# A minibinder against a putative glycolipid-binding domain

A histidine projects from a loop of the target, and the starting minibinder gathers side chains around it. The target is a putative glycolipid-binding domain-containing protein from Micrococcales. Every structure and binding effect described here is a computational prediction, not a measurement.

Target sequence: MSATPEIASRSAYTWRGVDDPGRIDHAVVRMGAESMSAHGTSTTSTYATSWDLDVGPGWVTRALRVSAHADGWSRALVLTRETDGTWSARTSVDGHCELVPPGLSDPRDIGGAIDCDLALSPVTDTMPIRRLGLLSGDVPATGLVMAWVEVPSLRVIRSDQSYASSGALVHYRSLTRGVAVDLDVDHHGIVVNYPGMARHVPQTASTSHEERDPRPAG

Starting binder: DEERRALLIVVRILRFSDGGGQFDDLLKAASKAKTPEEALEAFAKALDPDSEDEVFDRAEKAVDDEKHRRDVREARELLREYRRRHR

In silico complex, binder last:
């Protein structure tokens, strides 16, 4: 009896940066009924990241692992949340750059958080969307504290955010960045369009023309 | 409002598969709709009757589980019924 593979769905996503068309993000997401695992990359002209995300039952973050590489330096973060809600971070740094140190200076600053939020990555909006039931539509606003991971520094800070929905739209607000936008998401709750940040794009390989015939006339 | 929710699920599926934004207006109109009939009106305005079956076929192929495939099939039938009522 194998229940796990039939319950989980597996999808691949590519996004292009709206604020930076040269930023390309890719993720593979395994979606469970109340959980998710994912891994991916983000590549810009100055740095690249790779990451792994483990989200347990109830859409509660267990771990986020990120590495960032750039000319002359690299750094890594392992951010974990224990079942009692305690956050901890392990970091490494190689080379020198002028970015702030990675990691979490005071875990108490994010003690109320149950979600990580990897900056510029569309995948981490999924946990609030699914946990709060926003896909059902017409859900009143809920304020959340997030463990926000800045890229490429990998510094972890508090971010206060708000999520609501009306119809198929998710109303997102970040008090930390002073922005309010409407996200659209797919049927799994993965962001398709995040105005000003990211837009889902078709895979560039085998699927770009399967929905229509690309053959020349004649 | 089970029918309205099914229609919203389908809007998300269509929006995901679109890539170019052609369903942006449908998404906004369906999100403002308060009844299944209002949502169906948005679908009927957004979809060309001559290509509608192809759009729903693509949407059904795009989903990876049977529950969402049933939602797509239900939405298609609801729209067909809507068009029959509004000839």

That histidine is the target's His187. Substitutions are always in the binder, and the residues they touch belong to the target. Each trial builds on the current lead, initially the starting binder, and its substitutions carry forward only if the variant takes the lead.

## The rim of the site and the end of helix 1

Trial 1 changes serine 31 to glutamate and aspartate 64 to glutamate. Ser31, in helix 2, rests against Gly167 and hydrogen bonds to the Ala168 backbone; Asp64, in a loop, bonds to His188. Is the variant better, worse or tied?

Prediction: far worse. No reliable pose emerges. Glutamate may be too long for the snug position 31, though either substitution could be responsible.

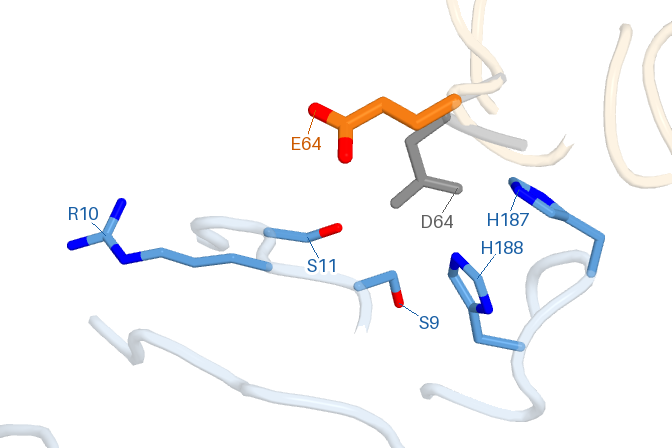
Aspartate 64 to glutamate, overlaid on the earlier pose near target Arg10 and His188, with the old side chain gray, the new orange and target residues blue. These views use one predicted model apiece and draw its polar contacts as dashes; a bond that most other predictions lack is treated as absent in the text.

Trial 2 changes phenylalanine 16 to leucine and aspartate 64 to glutamine. Phe16, in helix 1, contacts Tyr13, Asp186 and His200, while Asp64 holds His188. What happens to binding?

Prediction: it likely rises sharply, and this becomes the current lead. Leu16 loses Tyr13 and Gln64 has no lasting partner, but backbone hydrogen bonds appear from binder Leu16 to His200 and binder Asp18 to Arg199. The end of helix 1 may be better seated.

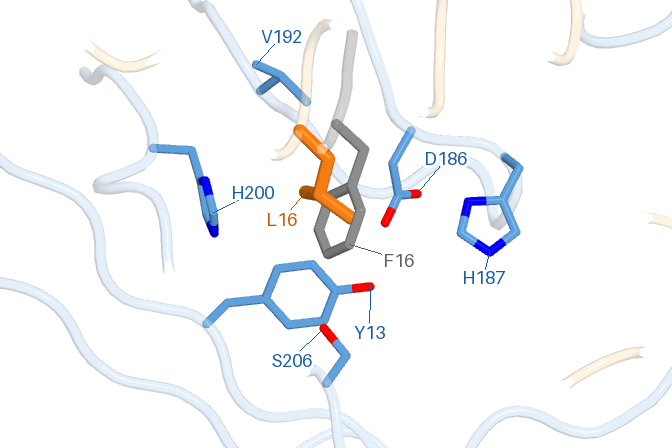
Phenylalanine 16 to leucine, with target Tyr13, Asp186 and His200.

Trial 3 changes isoleucine 9 to threonine, leucine 16 to phenylalanine and glycine 20 to tyrosine. Of these, only Leu16 holds the target, at Asp186 and His200. Does this enhance affinity, reduce it or leave it alone?

Prediction: affinity-enhancing, and all three carry forward. Phe16 regains Tyr13 and keeps the backbone bond, Thr9 grazes His187, and Tyr20 makes no stable contact. The aromatic ring may fill the site more fully, but its share is not isolated.

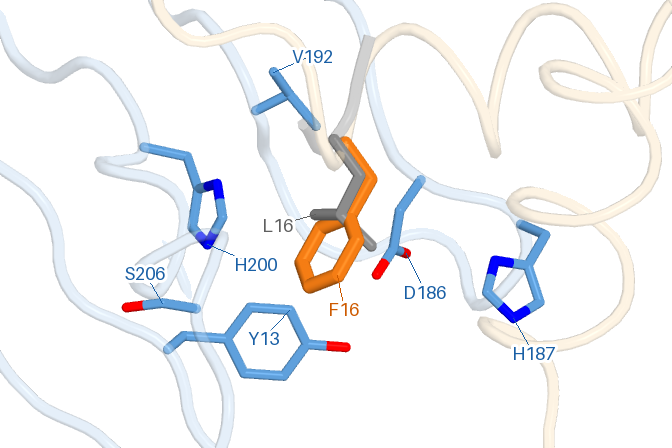
Leucine 16 to phenylalanine, with target Tyr13, Asp186 and His200.

## The histidine loop and its surroundings

Trial 4 changes arginine 4 to lysine and histidine 68 to phenylalanine. Arg4, in helix 1, forms a salt bridge with Asp138; His68, in helix 5, lies against His187. Does the variant outperform the current lead?

Prediction: no, it underperforms. Lys4 keeps the bridge and Phe68 adds His188, but binder Gln64 loses a bond that it makes in the current lead to the Arg10 backbone. That loss, or lysine's more limited hydrogen bonding, may explain it.

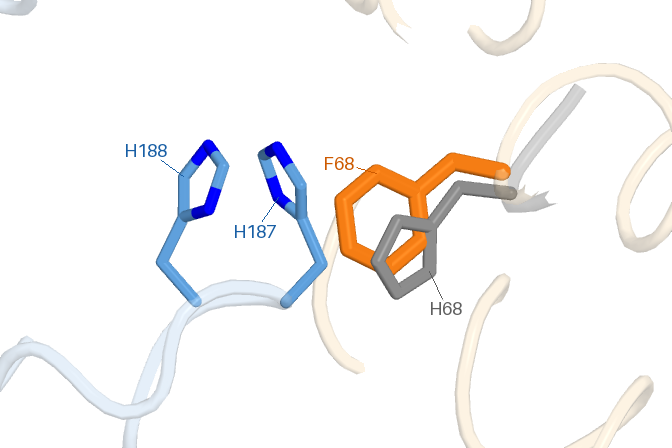
Histidine 68 to phenylalanine, with target His187 and His188.

Trial 5 changes leucine 8 to isoleucine, arginine 15 to tryptophan, phenylalanine 16 to tyrosine and valine 63 to serine. Leu8 touches Gly167, Arg15 pairs with Asp184, Phe16 sits by His200, and Val63 meets His187. Better, worse or tied?

Prediction: much worse, with no dependable pose. Tryptophan cannot replace a salt bridge, which is one possible cause among several.

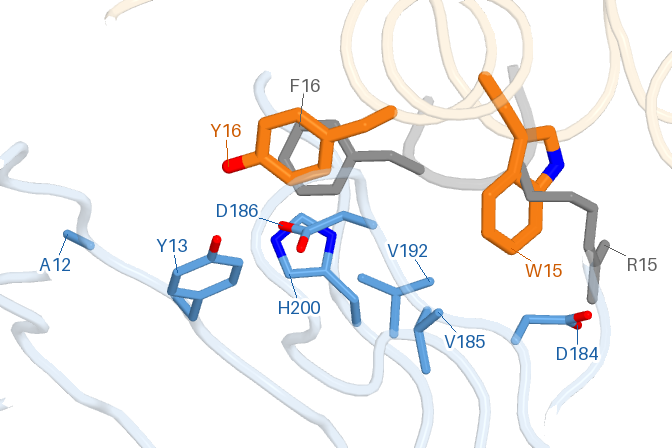
Phenylalanine 16 to tyrosine and arginine 15 to tryptophan, with target Tyr13, Asp184 and His200.

Trial 6 changes serine 17 to isoleucine, aspartate 18 to leucine, serine 31 to glutamate and histidine 68 to isoleucine. Ser17 brushes Pro202, Asp18 bonds through its backbone to Arg199, Ser31 bonds to Ala168, and His68 touches His187. Where does binding go?

Prediction: it likely falls steeply. The binder finds no clear placement. Glu31, shared with trial 1, is again a suspect.

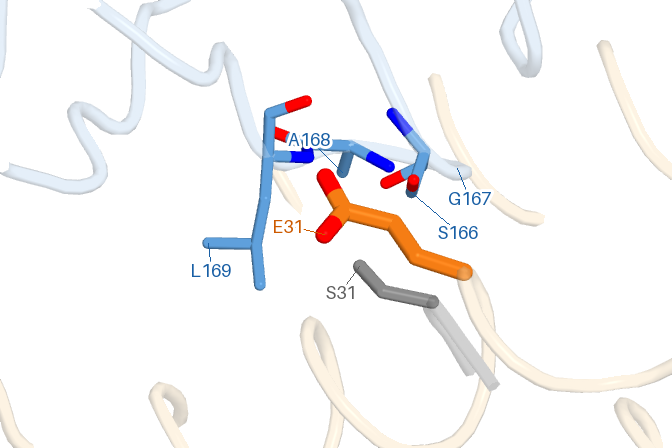
Serine 31 to glutamate, overlaid on the earlier pose near target Gly167, Ala168 and Leu169.

Trial 7 changes arginine 4 to lysine, lysine 61 to glutamate and histidine 68 to phenylalanine. Arg4 pairs with Asp138 and His68 meets His187, while Lys61, in helix 4, has no regular partner. How should we class the effect on affinity?

Prediction: strongly affinity-reducing. Phe68 covers both histidines, but Lys4 now only skims Gly137 and Asp138. Glu61 is the sole difference from trial 4 and makes no lasting contact, so its apparent cost may be indirect, perhaps through charge.

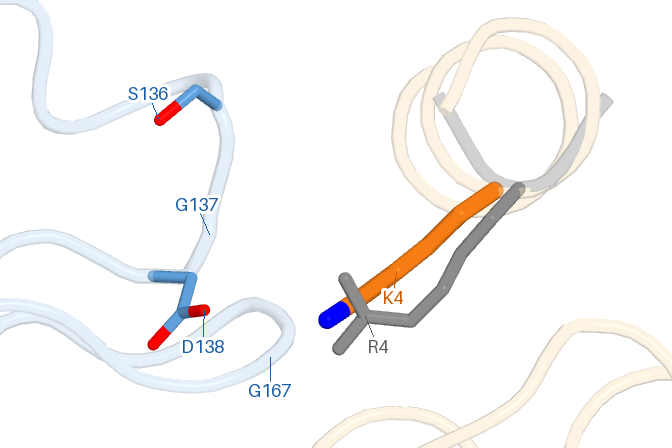
Arginine 4 to lysine, with target Gly137 and Asp138.

Trial 8 changes serine 17 to isoleucine, glutamine 64 to aspartate, histidine 68 to phenylalanine and glutamate 74 to arginine. Ser17 brushes Pro202, Gln64 bonds to the Arg10 backbone, His68 touches His187, and Glu74, in helix 5, has no steady partner. Does this beat the current lead?

Prediction: yes, it outperforms it and takes over. Phe68 spans His187 and His188, Ile17 grazes Pro202, Asp64 grazes Ser9 and Arg10, and Arg74 stays clear. Broader ring packing may help, although Phe68 does not rescue trials 4 and 7. In this design, binder Tyr20 also lies against Asn193 and hydrogen bonds to Arg199.

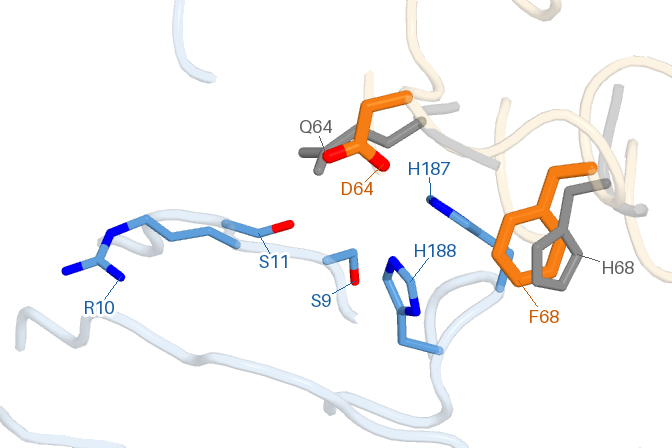
Histidine 68 to phenylalanine and glutamine 64 to aspartate, with target Ser9, Arg10, His187 and His188.

Trial 9 changes isoleucine 13 to threonine, leucine 27 to tryptophan and aspartate 65 to tryptophan. Ile13, in helix 1, touches His187; Leu27, in helix 2, covers Ala168, Leu169 and Asp184; the loop residue Asp65 has no fixed partner. Better, worse or tied?

Prediction: far worse. Yet Thr13 bonds to His187, Trp27 keeps leucine's partners, and Trp65 reaches a patch including Glu6, Met31 and His188. Binder Tyr20 loses its Arg199 bond, but the contacts do not readily explain so large a drop.

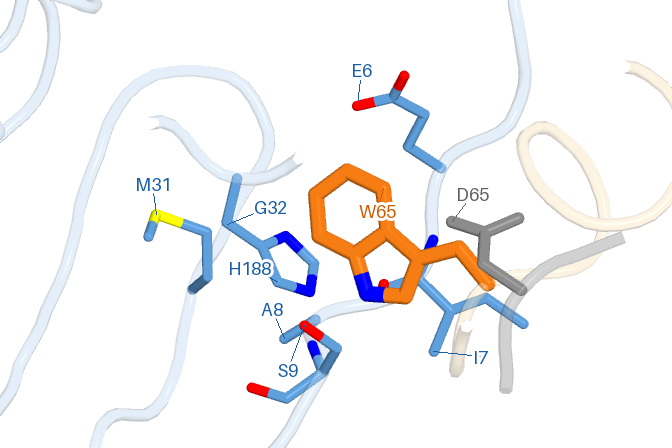
Aspartate 65 to tryptophan, with target Glu6, Ile7, Met31 and His188.

## The faces of helices 1 and 2

Trial 10 changes phenylalanine 16 to methionine, aspartate 18 to leucine and leucine 27 to phenylalanine. Phe16 contacts Tyr13, Asp186 and His200, Asp18 now skims Pro202, and Leu27 covers Ala168, Leu169 and Asp184. What becomes of binding?

Prediction: it likely drops a long way. Met16 touches Asp186 and His187 but gives up Tyr13 and His200, Leu18 still skims Pro202, and Phe27 disengages. Binder Tyr20 and Ser31 lose their hydrogen bonds, suggesting that both helices loosen.

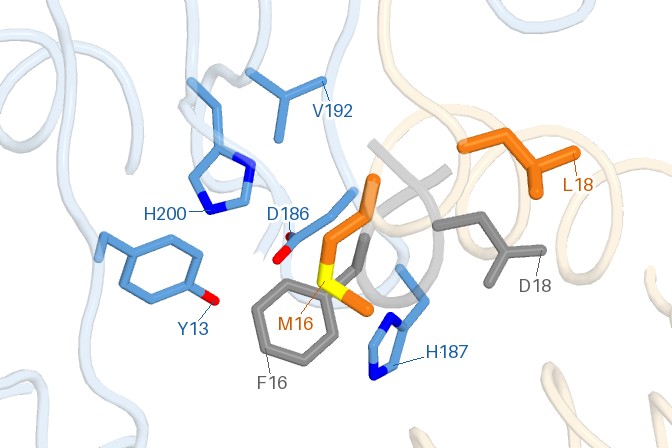
Phenylalanine 16 to methionine and aspartate 18 to leucine, with target Tyr13, Asp186 and His200.

Trial 11 changes isoleucine 13 to leucine, isoleucine 17 to lysine and leucine 27 to proline. Ile13 meets His187, Ile17 brushes Pro202, and Leu27 sits over Ala168 and its neighbours. Is this affinity-enhancing, reducing or neutral?

Prediction: heavily affinity-reducing. Leu13 and Lys17 keep the old contacts, but the pose moves, Pro27 loses Ala168, and binder Tyr20 releases Asn193 and Arg199. Proline may distort helix 2.

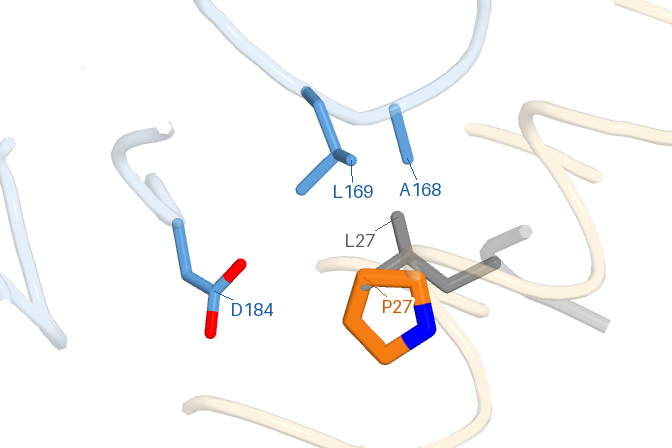
Leucine 27 to proline, with target Ala168, Leu169 and Asp184.

Trial 12 changes leucine 8 to lysine, arginine 15 to glutamate, phenylalanine 16 to glutamine and tyrosine 20 to histidine. Their main partners are, respectively, Gly167, Asp184, His200 and Arg199. Does the variant surpass the current lead?

Prediction: no, it falls far short, and no credible pose forms. Glu15 would face the like charge of Asp184, while the other substitutions trade packing surface for polarity.

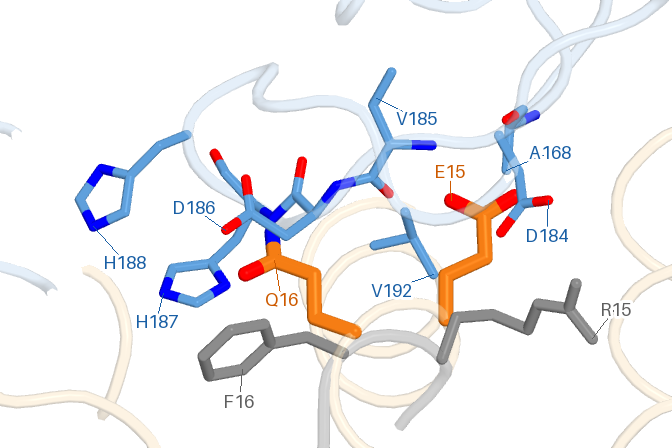
Phenylalanine 16 to glutamine and arginine 15 to glutamate, overlaid on the earlier pose near target Asp184 and Asp186.

Trial 13 changes isoleucine 17 to tryptophan, glycine 19 to methionine and serine 31 to aspartate. Ile17 and Gly19 lightly touch Pro202; Ser31 bonds to the Ala168 backbone and contacts Leu169. Better, worse or tied?

Prediction: much worse, without a settled pose. Aspartate cannot normally donate a hydrogen bond as serine can, and the added bulk near Pro202 may also interfere.

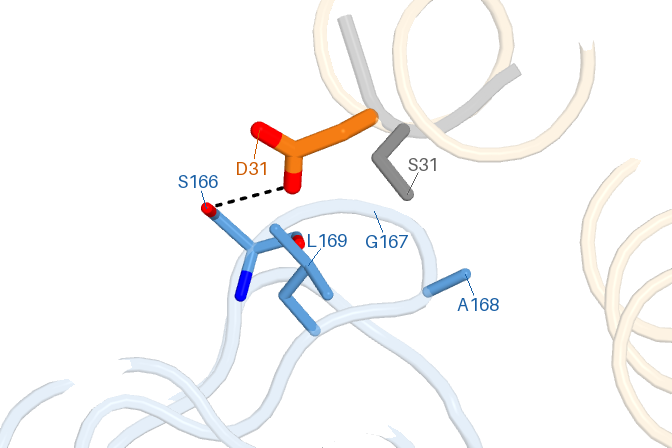
Serine 31 to aspartate, with target Gly167, Ala168 and Leu169.

Trial 14 changes arginine 12 to isoleucine, arginine 15 to phenylalanine, phenylalanine 16 to methionine and tyrosine 20 to phenylalanine. Arg12 bonds to the Leu135 and Gly167 backbones and lies along Val185 to His187. Arg15 holds Asp184, Phe16 His200, and Tyr20 Arg199. How does binding respond?

Prediction: it likely plunges. The complex has no trustworthy pose, plausibly because nonpolar side chains cannot supply the hydrogen bonds and salt bridge removed.

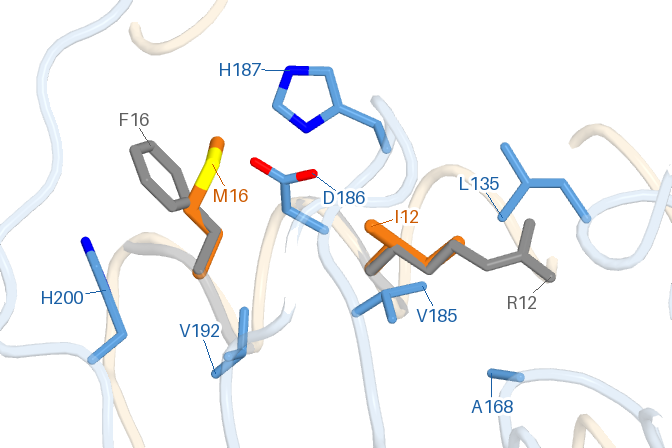
Arginine 12 to isoleucine and phenylalanine 16 to methionine, overlaid on the earlier pose near target Leu135, Asp186 and His200.

Trial 15 changes leucine 8 to isoleucine, arginine 12 to isoleucine, phenylalanine 16 to methionine and serine 31 to glycine. Leu8 and Arg12 meet Gly167, Phe16 meets His200, and Ser31 bonds to Ala168. Which way does affinity move?

Prediction: the set is strongly affinity-reducing, leaving the pose uncertain. Keeping Arg15 and Tyr20 is not enough. Isoleucine probably lacks the reach and hydrogen bond donors of Arg12, although Met16 is also shared with trial 14.

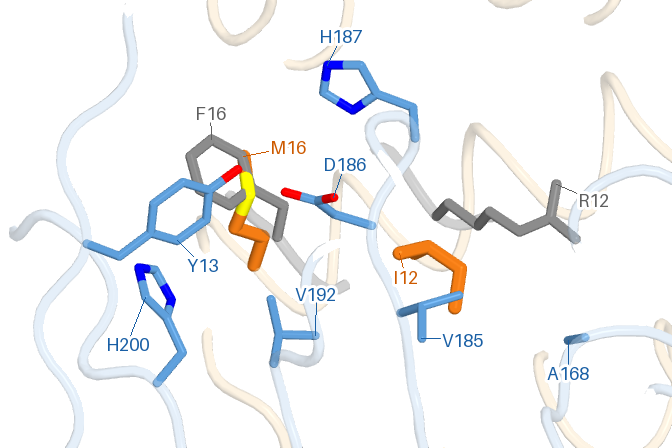
Arginine 12 to isoleucine and phenylalanine 16 to methionine, with target Val185, Asp186, His187 and His200.

Trial 16 changes leucine 27 to phenylalanine, aspartate 64 to glutamate and phenylalanine 68 to isoleucine. Leu27 covers Ala168, Leu169 and Asp184, Asp64 grazes Ser9 and Arg10, and Phe68 spans both histidines. Does this outdo the current lead?

Prediction: no, it underperforms by a wide margin. Phe27 and Glu64 make no stable contact, and Ile68 only brushes the histidines. As in trial 10, binder Ser31 loses its bond, suggesting that Phe27 unseats helix 2.

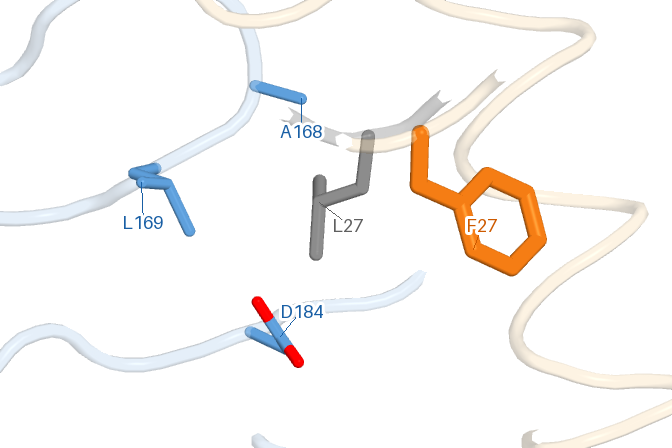
Leucine 27 to phenylalanine, with target Ala168, Leu169 and Asp184.

## The whole interface

The best design comes from trial 8: DEERRALLTVVRILRFIDGYGQFDDLLKAASKAKTPEEALEAFAKALDPDSEDEVFDRAEKAVDDEKFRRDVRRARELLREYRRRHR

It is predicted to bind far better than the start, with a confidently modelled interface. It carries Thr9, Ile17, Tyr20, Phe68 and Arg74, while positions 16 and 64 have returned to their original residues.

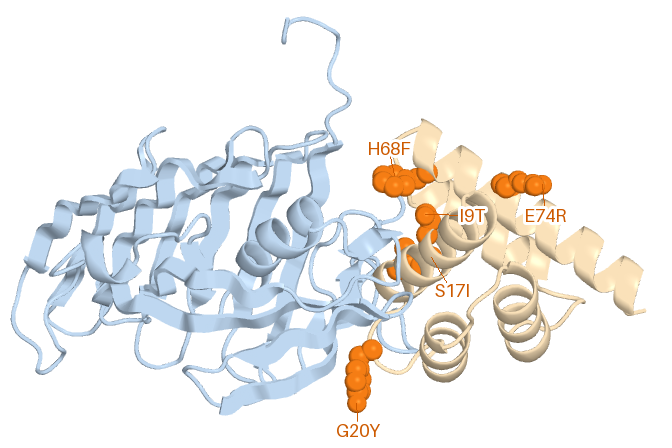
The whole complex, target pale blue and binder pale orange, with side chains that differ from the start as orange spheres.

Because substitutions come in groups, preferences at single positions remain inferences. The predictions favor keeping binder Arg12, which reaches the target backbone at Leu135 and Gly167, and Arg4 and Arg15, which pair with Asp138 and Asp184. They favor nonpolar packing around target His187 from Ile13, Val63 and Phe68. Binder position 16 suits phenylalanine or leucine against Asp186 and His200, with Tyr20 nearby bonding to Arg199. Along target Gly167 to Leu169, they favor Leu8, Leu27 and a small hydrogen bond donor, Ser31.

They disfavor removing the arginines, placing acids at binder positions 15, 31 or 61, and putting an aromatic ring or proline at 27. Extra contact area alone does not ensure better predicted binding.